The target was a spore coat protein from the Terrabacteria group.

Target sequence: MNCTNKNGNCINEILSVILVLQENACPENCLDTCDRPMLGGGANCLICNTRPVMLYTCCANGQPWSMPIAKEATACAAGTTSDTCSTVFRVEKIEGNCCTFRVLVTNPDETSLNPYVSTNSFFTMDCSCLCCIRCLTDCYVDCVC

Starting minibinder sequence: GSYYILFTLKYQYKKSISEKELIKKINKIFKKYKKKLKIDGVLYYYDEEDKILTIELYKIELN

The predicted pose of the binder on its target:
């Protein structure tokens, strides 16, 4: 594999902080960095349990990692967001370099303050394959434990 | 820059399995096949109604 982050345990460390914050739920802060110590602090989310991320592999050419939202979806090309593919994820578990993410989708209910809904689609990857993560605004996602 | 599926596994359960237990099982499968098949990850979906776990082992495409 020529597309690995040879300098980069920092992404694993940032994801580990995000995971701890999500496990403790209901953080509040005003900082907008991926490693800030609390979730929340936006006017649109009084109770937050998720810091969604977009992921970029080292071979991505600036396109975000895309994964299917359901079991029978066609494989997703990088950068693709559609009815069957999403680029927004919630970290669920980390064991060494083995990082597990849940696929999130845009909430179709435009009246809801929750920008994403959960799916039962997950993926695990070697996090050494990641070169960049983008942290999105803290939010609440229903039905995540 | 995408991925391709090498192999698909399906498991049928008699009773509902918790999300934490599913994630533990998937991580064990990933570790088992990581060296054997040189995979980069595992994509999975659990159908709660049918209690079927579908697992796809994938590699990340180079450029």
């Amino acid at each position: 594999m020529n597309c690995t982050n040879k300098n980069g345990n920092c992404i694993n460390e940032i994801l580990s902080v995000i995971l701890v914050l999500q496990e403790n739920a209901c953080p509040e802060n005003c900082l907008d960095t991926c490693d800030r110590p609390m979730l929340g602090g936006g006017a649109n989310c009084l109770i937050c349990n998720t810091r969604p991320v977009m992921l970029y592999t080292c071979c991505a050419n600036g396109q975000p990692w895309s994964m299917p939202i359901a079991k029978e979806a066609t494989a997703c090309a990088a950068g693709t967001t559609s009815d069957t593919c999403s680029t927004v994820f919630r970290v669920e578990k980390i064991e060494g370099n083995c990082c597990t993410f849940r696929v999130l989708v845009t909430n179709p209910d435009e009246t809801s303050l929750n920008p994403y809904v959960s799916t039962n689609s997950f993926f695990t990857m070697d996090c050494s394959c990641l070169c960049c993560i983008r942290c999105l605004t803290d939010c609440y996602v229903d039905c995540v434990c | 820059g995408s991925y391709y599926i090498l192999f698909t596994l399906k498991y049928q359960y008699k009773k509902s399995i918790s999300e934490k237990e599913l994630i533990k099982k998937i991580n064990k499968i990933f570790k088992k096949y990581k060296k054997k098949l040189k995979i980069d990850g595992v994509l999975y979906y659990y159908d709660e109604e049918d209690k079927i776990l579908t697992i796809e082992l994938y590699k990340i495409e180079l450029n």

All structures and binding effects described here were computed, and none was measured.

## Mutant 1: V42A

V42A was predicted to be strongly affinity-reducing. In the parent, Val42 on the binder's second strand made a backbone hydrogen bond with target Thr124, whereas the mutant could not be placed reliably on the target. Alanine can make the same bond, so this contact did not explain the loss. The parent was kept.

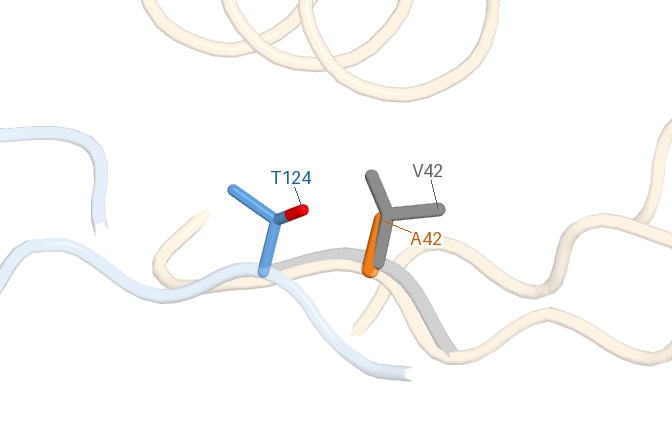
V42A beside target Thr124, with the old side chain gray, the new one orange and the target's residues blue. Dashes in these pictures mark polar contacts in a single prediction; the text goes by what most predictions agree on, which may be fewer bonds.

## Mutant 2: K24Y/I60H

For K24Y/I60H, the predicted outcome was a large loss of affinity. Helix residue Lys24 had only grazed target Lys93, while Ile60 on the third strand had rested against target Trp65 and Cys129. Polar histidine may have suited that hydrophobic patch poorly, but neither mutation was tested alone. The mutant had no dependable binding mode and was dropped.

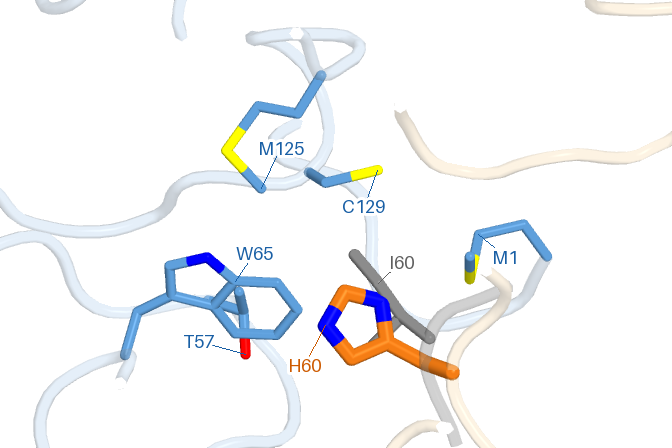
I60H, laid onto the parent's pose, near target Trp65, Met125 and Cys129.

## Mutant 3: G1L

With G1L, affinity was expected to fall sharply. The binder's terminal Gly1 had merely brushed target Cys59 and Ala78, yet the mutant gave no convincing complex and was discarded. Leucine may have been too bulky, although such faint contacts offered little evidence.

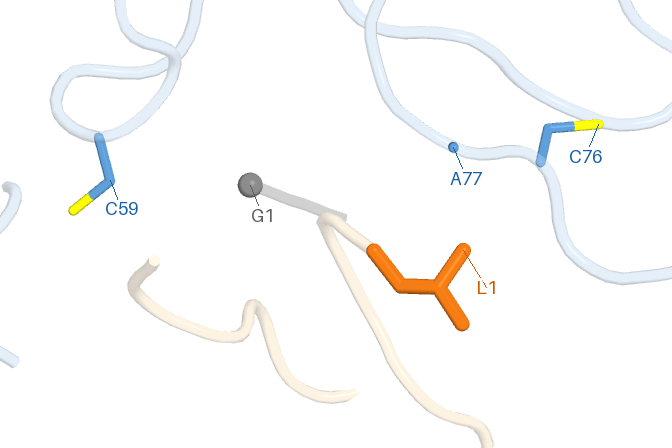
G1L, laid onto the parent's pose, near target Cys59, Cys76 and Ala77.

## Mutant 4: S2K/V42Q

S2K/V42Q was modelled as strongly affinity-reducing. Binder loop residue Ser2 had hydrogen-bonded to the backbone of target Ala78, and binder Val42 had paired with target Thr124. Without a reliable mutant complex, the loss could not be traced to either longer side chain. The parent stayed.

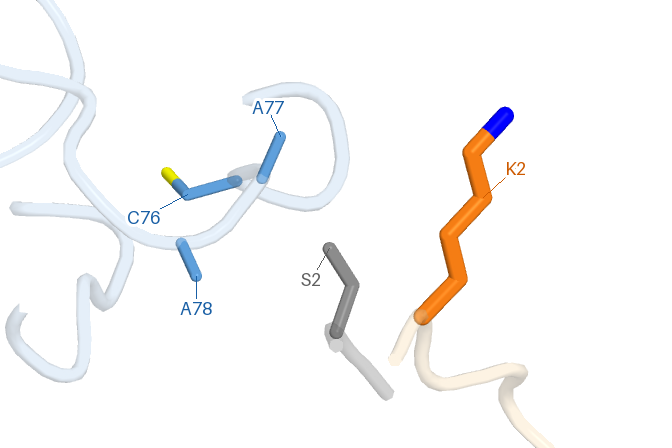
S2K, laid onto the parent's pose, beside target Cys76, Ala77 and Ala78.

## Mutant 5: Y44L

The predicted outcome of Y44L was a gain of affinity. Tyr44 on the second strand had lain against target Thr100, Phe122 and Phe123. Leucine kept only the packing and backbone hydrogen bond with Phe122.

In the binder's helix, Ile23 now reached target Glu92 and Ile26 met both phenylalanines, although Asn27 lost its contacts with target Cys98 and Thr124. The smaller side chain plausibly let the helix settle onto the aromatic patch. This mutant became the parent.

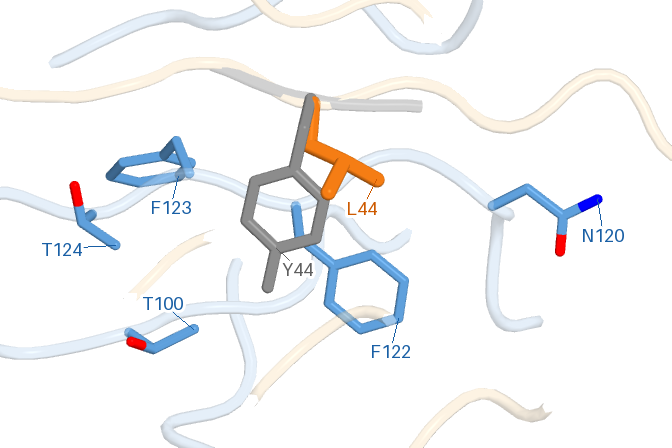
Y44L with target Thr100, Phe122 and Phe123.

## Mutant 6: I23R

With I23R, affinity was expected to decrease greatly. Helix residue Ile23 had packed against target Glu92, Lys93 and Phe122. Arginine retained only Phe122 and brought its positive charge near target Arg102, suggesting repulsion with nothing to offset it. The mutation was not kept.

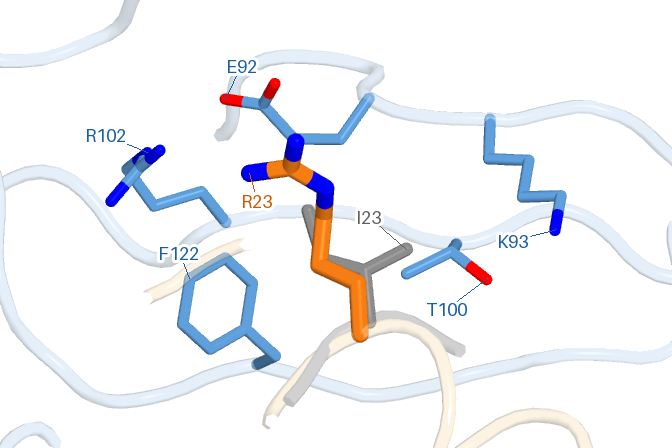
I23R among target Glu92, Lys93, Arg102 and Phe122.

## Mutant 7: K31Q

K31Q was predicted to be roughly affinity-neutral. Lys31 on the binder's helix had formed a salt bridge with target Glu95, whereas glutamine only skimmed Glu95 and nearby Cys98. The bridge apparently contributed little, as is common when water competes for the charges. The parent was retained.

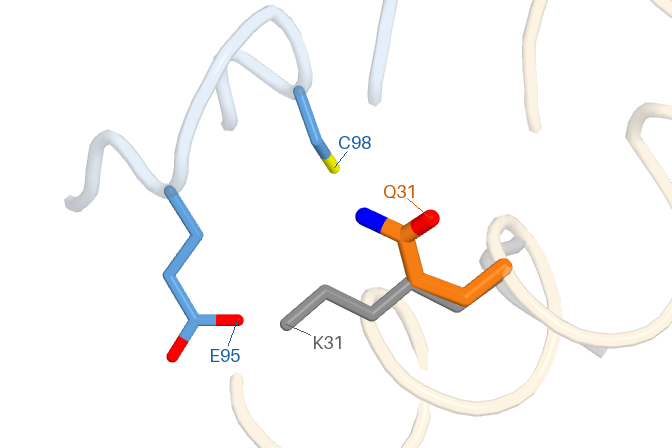
K31Q beside target Glu95 and Cys98.

## Mutant 8: I23K/V42A

For I23K/V42A, the computed outcome was a gain of affinity. Lys23 on the helix kept isoleucine's contact with target Phe122 and formed a salt bridge with target Glu92, perhaps offsetting its closeness to target Arg102. Binder Ala42 preserved the backbone bonding to target Thr124.

V42A alone had been strongly disfavored in the starting design, so its effect seemed to depend on the surrounding sequence. Lysine was never tested separately, and both mutations passed into the new parent.

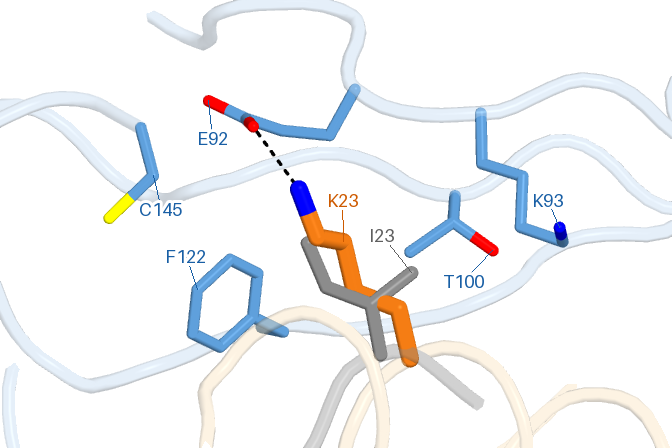
I23K with target Glu92, Lys93 and Phe122.

## Mutant 9: K23R

With K23R, a steep drop in affinity was expected. Arginine at this helix position still touched target Phe122 and lay near target Arg102, but lacked lysine's salt bridge with target Glu92. A positive charge here thus seemed acceptable only when it paired with the glutamate. Lysine stayed.

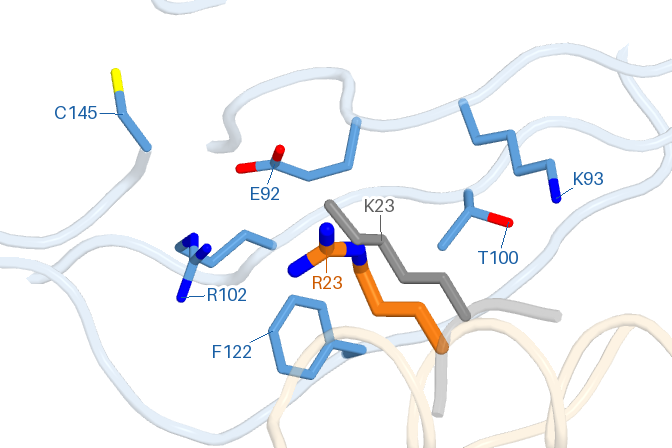
K23R among target Glu92, Arg102 and Phe122.

## Mutant 10: G1A

G1A was computed to be about affinity-neutral. In this parent, Gly1 made a backbone hydrogen bond with target Ala78. Alanine lost it, but binder Ser2 gained a bond to the same residue and packed against target Trp65, possibly an even exchange. The mutation was not carried forward.

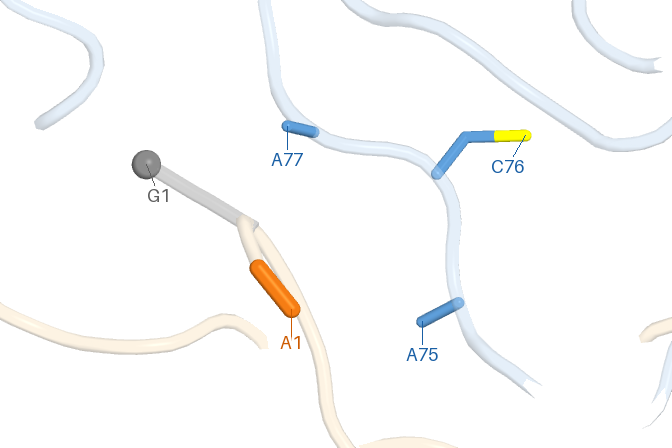
G1A, with the parent laid onto the mutant's pose, near target Ala75, Cys76 and Ala77.

## Mutant 11: L62K

The predicted outcome of L62K was a loss of affinity. Leu62, in the binder's closing loop, had leaned on target Asn2 and Cys59, while lysine scarcely reached target Cys3. Trading nonpolar packing for a charge that prefers water was the likely cost. The parent stood.

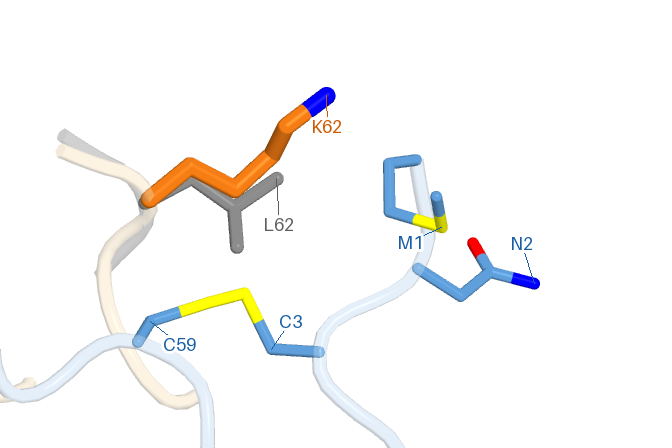
L62K near target Met1, Asn2, Cys3 and Cys59.

## Mutant 12: A42H/Y58K

With A42H/Y58K, affinity was expected to decrease severely. Tyr58 on the third strand had packed against target Trp65 and Met67 and hydrogen-bonded to the backbone of target Thr124, the partner of binder Ala42. Losing the aromatic ring or crowding the paired strands with histidine could each have done harm. No credible complex emerged, and the pair was rejected.

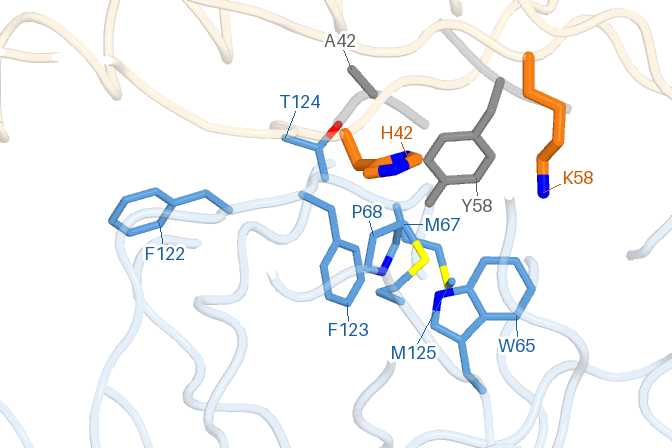
A42H/Y58K, laid onto the parent's pose, with target Trp65, Met67 and Thr124.

## Mutant 13: D40E/L44H

D40E/L44H was predicted to be strongly affinity-reducing. On the binder's second strand, Asp40 had paired with the backbone of target Asp126 and touched target Cys129, while Leu44 had bonded and packed with target Phe122. Histidine's polarity or glutamate's extra length may have unsettled this pairing. The mutant's placement was uncertain, and it was set aside.

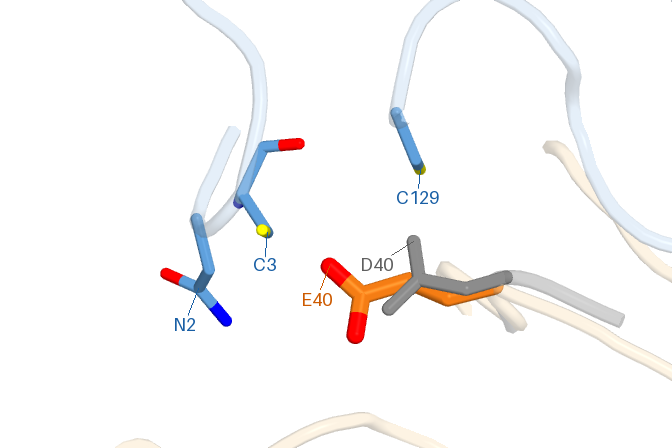
D40E, laid onto the parent's pose, near target Asn2, Cys3 and Cys129.

## Mutant 14: L43I

For L43I, the modelled outcome was a gain of affinity. Both side chains rested on target Met67 from the binder's second strand, so the local contacts did not explain the gain. Beta-branched isoleucine favors strand conformations and may have steadied this segment. Elsewhere, binder Ser2 replaced Gly1 in bonding to target Ala78. This mutant became the parent.

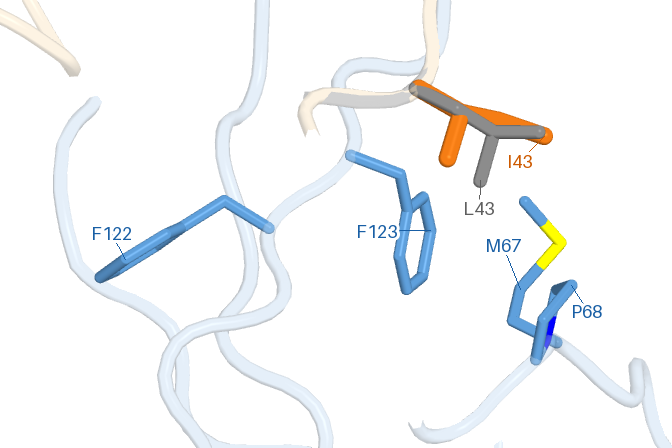
L43I beside target Met67, Pro68 and Phe123.

## Mutant 15: F30I/I43V

With F30I/I43V, affinity was expected to fall greatly. Helix residue Phe30 had spanned target Cys98, Thr124, Met125 and Asp126, and binder Ile43 had covered target Met67. Both replacements were smaller and probably left packing gaps, although their effects could not be separated. The mutant lacked a trustworthy pose and was dropped.

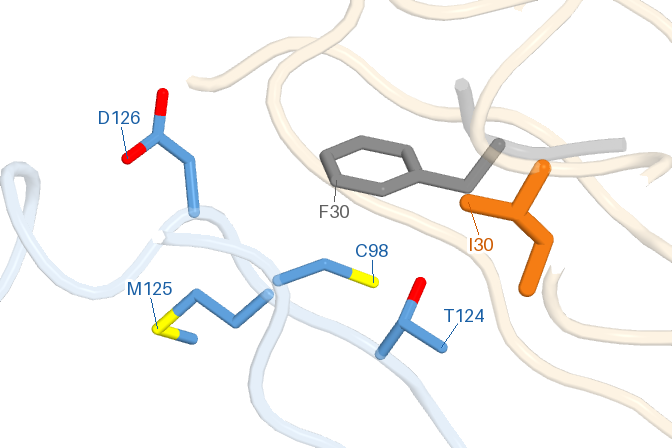
F30I, laid onto the parent's pose, with target Cys98, Thr124, Met125 and Asp126.

## Mutant 16: E61Q/L62M

E61Q/L62M was predicted to be essentially affinity-neutral. In the binder's closing loop, residue 61 only grazed target Cys59 with either side chain. Met62 kept leucine's contacts with target Met1 and Cys3 and added Asn2 and Cys59, without evident benefit to the pair. The parent was kept.

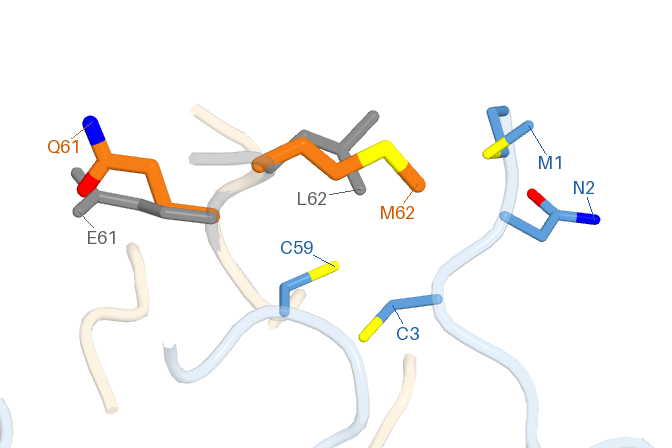
E61Q/L62M near target Met1, Asn2, Cys3 and Cys59.

## The final design

The best design was mutant 14, which carried I23K/V42A/L43I/Y44L. It had a confidently modelled interface and was predicted to bind far better than the starting design.

Final sequence: GSYYILFTLKYQYKKSISEKELKKKINKIFKKYKKKLKIDGAILYYDEEDKILTIELYKIELN

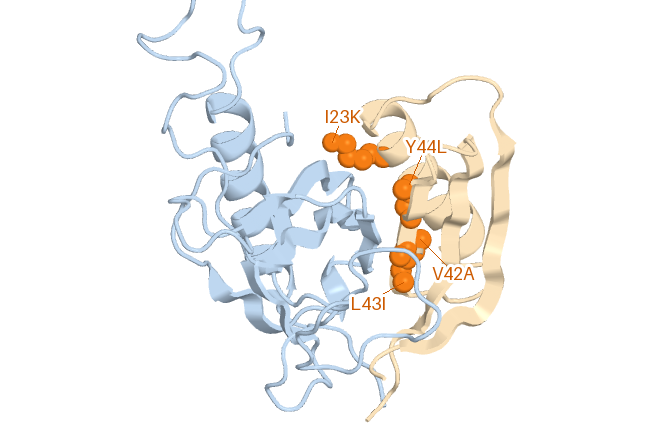
The final complex, with the target pale blue, the binder pale orange and the side chains of I23K/V42A/L43I/Y44L as orange spheres.

## What the target favored

The predictions favored a binder strand whose residues 40, 42 and 44 paired with the backbones of target Asp126, Thr124 and Phe122. Along it, they preferred leucine to tyrosine at 44 and isoleucine to leucine at 43. Position 42 was best kept small, though alanine succeeded only alongside Lys23 and Leu44. On the helix, the favored design used Lys23 to pair with target Glu92, while the charge at binder position 31 was dispensable.

The favored designs also retained aromatic Phe30 over target Cys98 and Met125, binder Tyr3, Tyr58 and Ile60 around target Trp65, and a nonpolar residue at 62. The predictions disfavored arginine at binder position 23, leucine at 1 and lysine at 62. They also weighed against polar replacements at 42, 44, 58 and 60 and a smaller residue at 30, although that evidence came only from double mutants.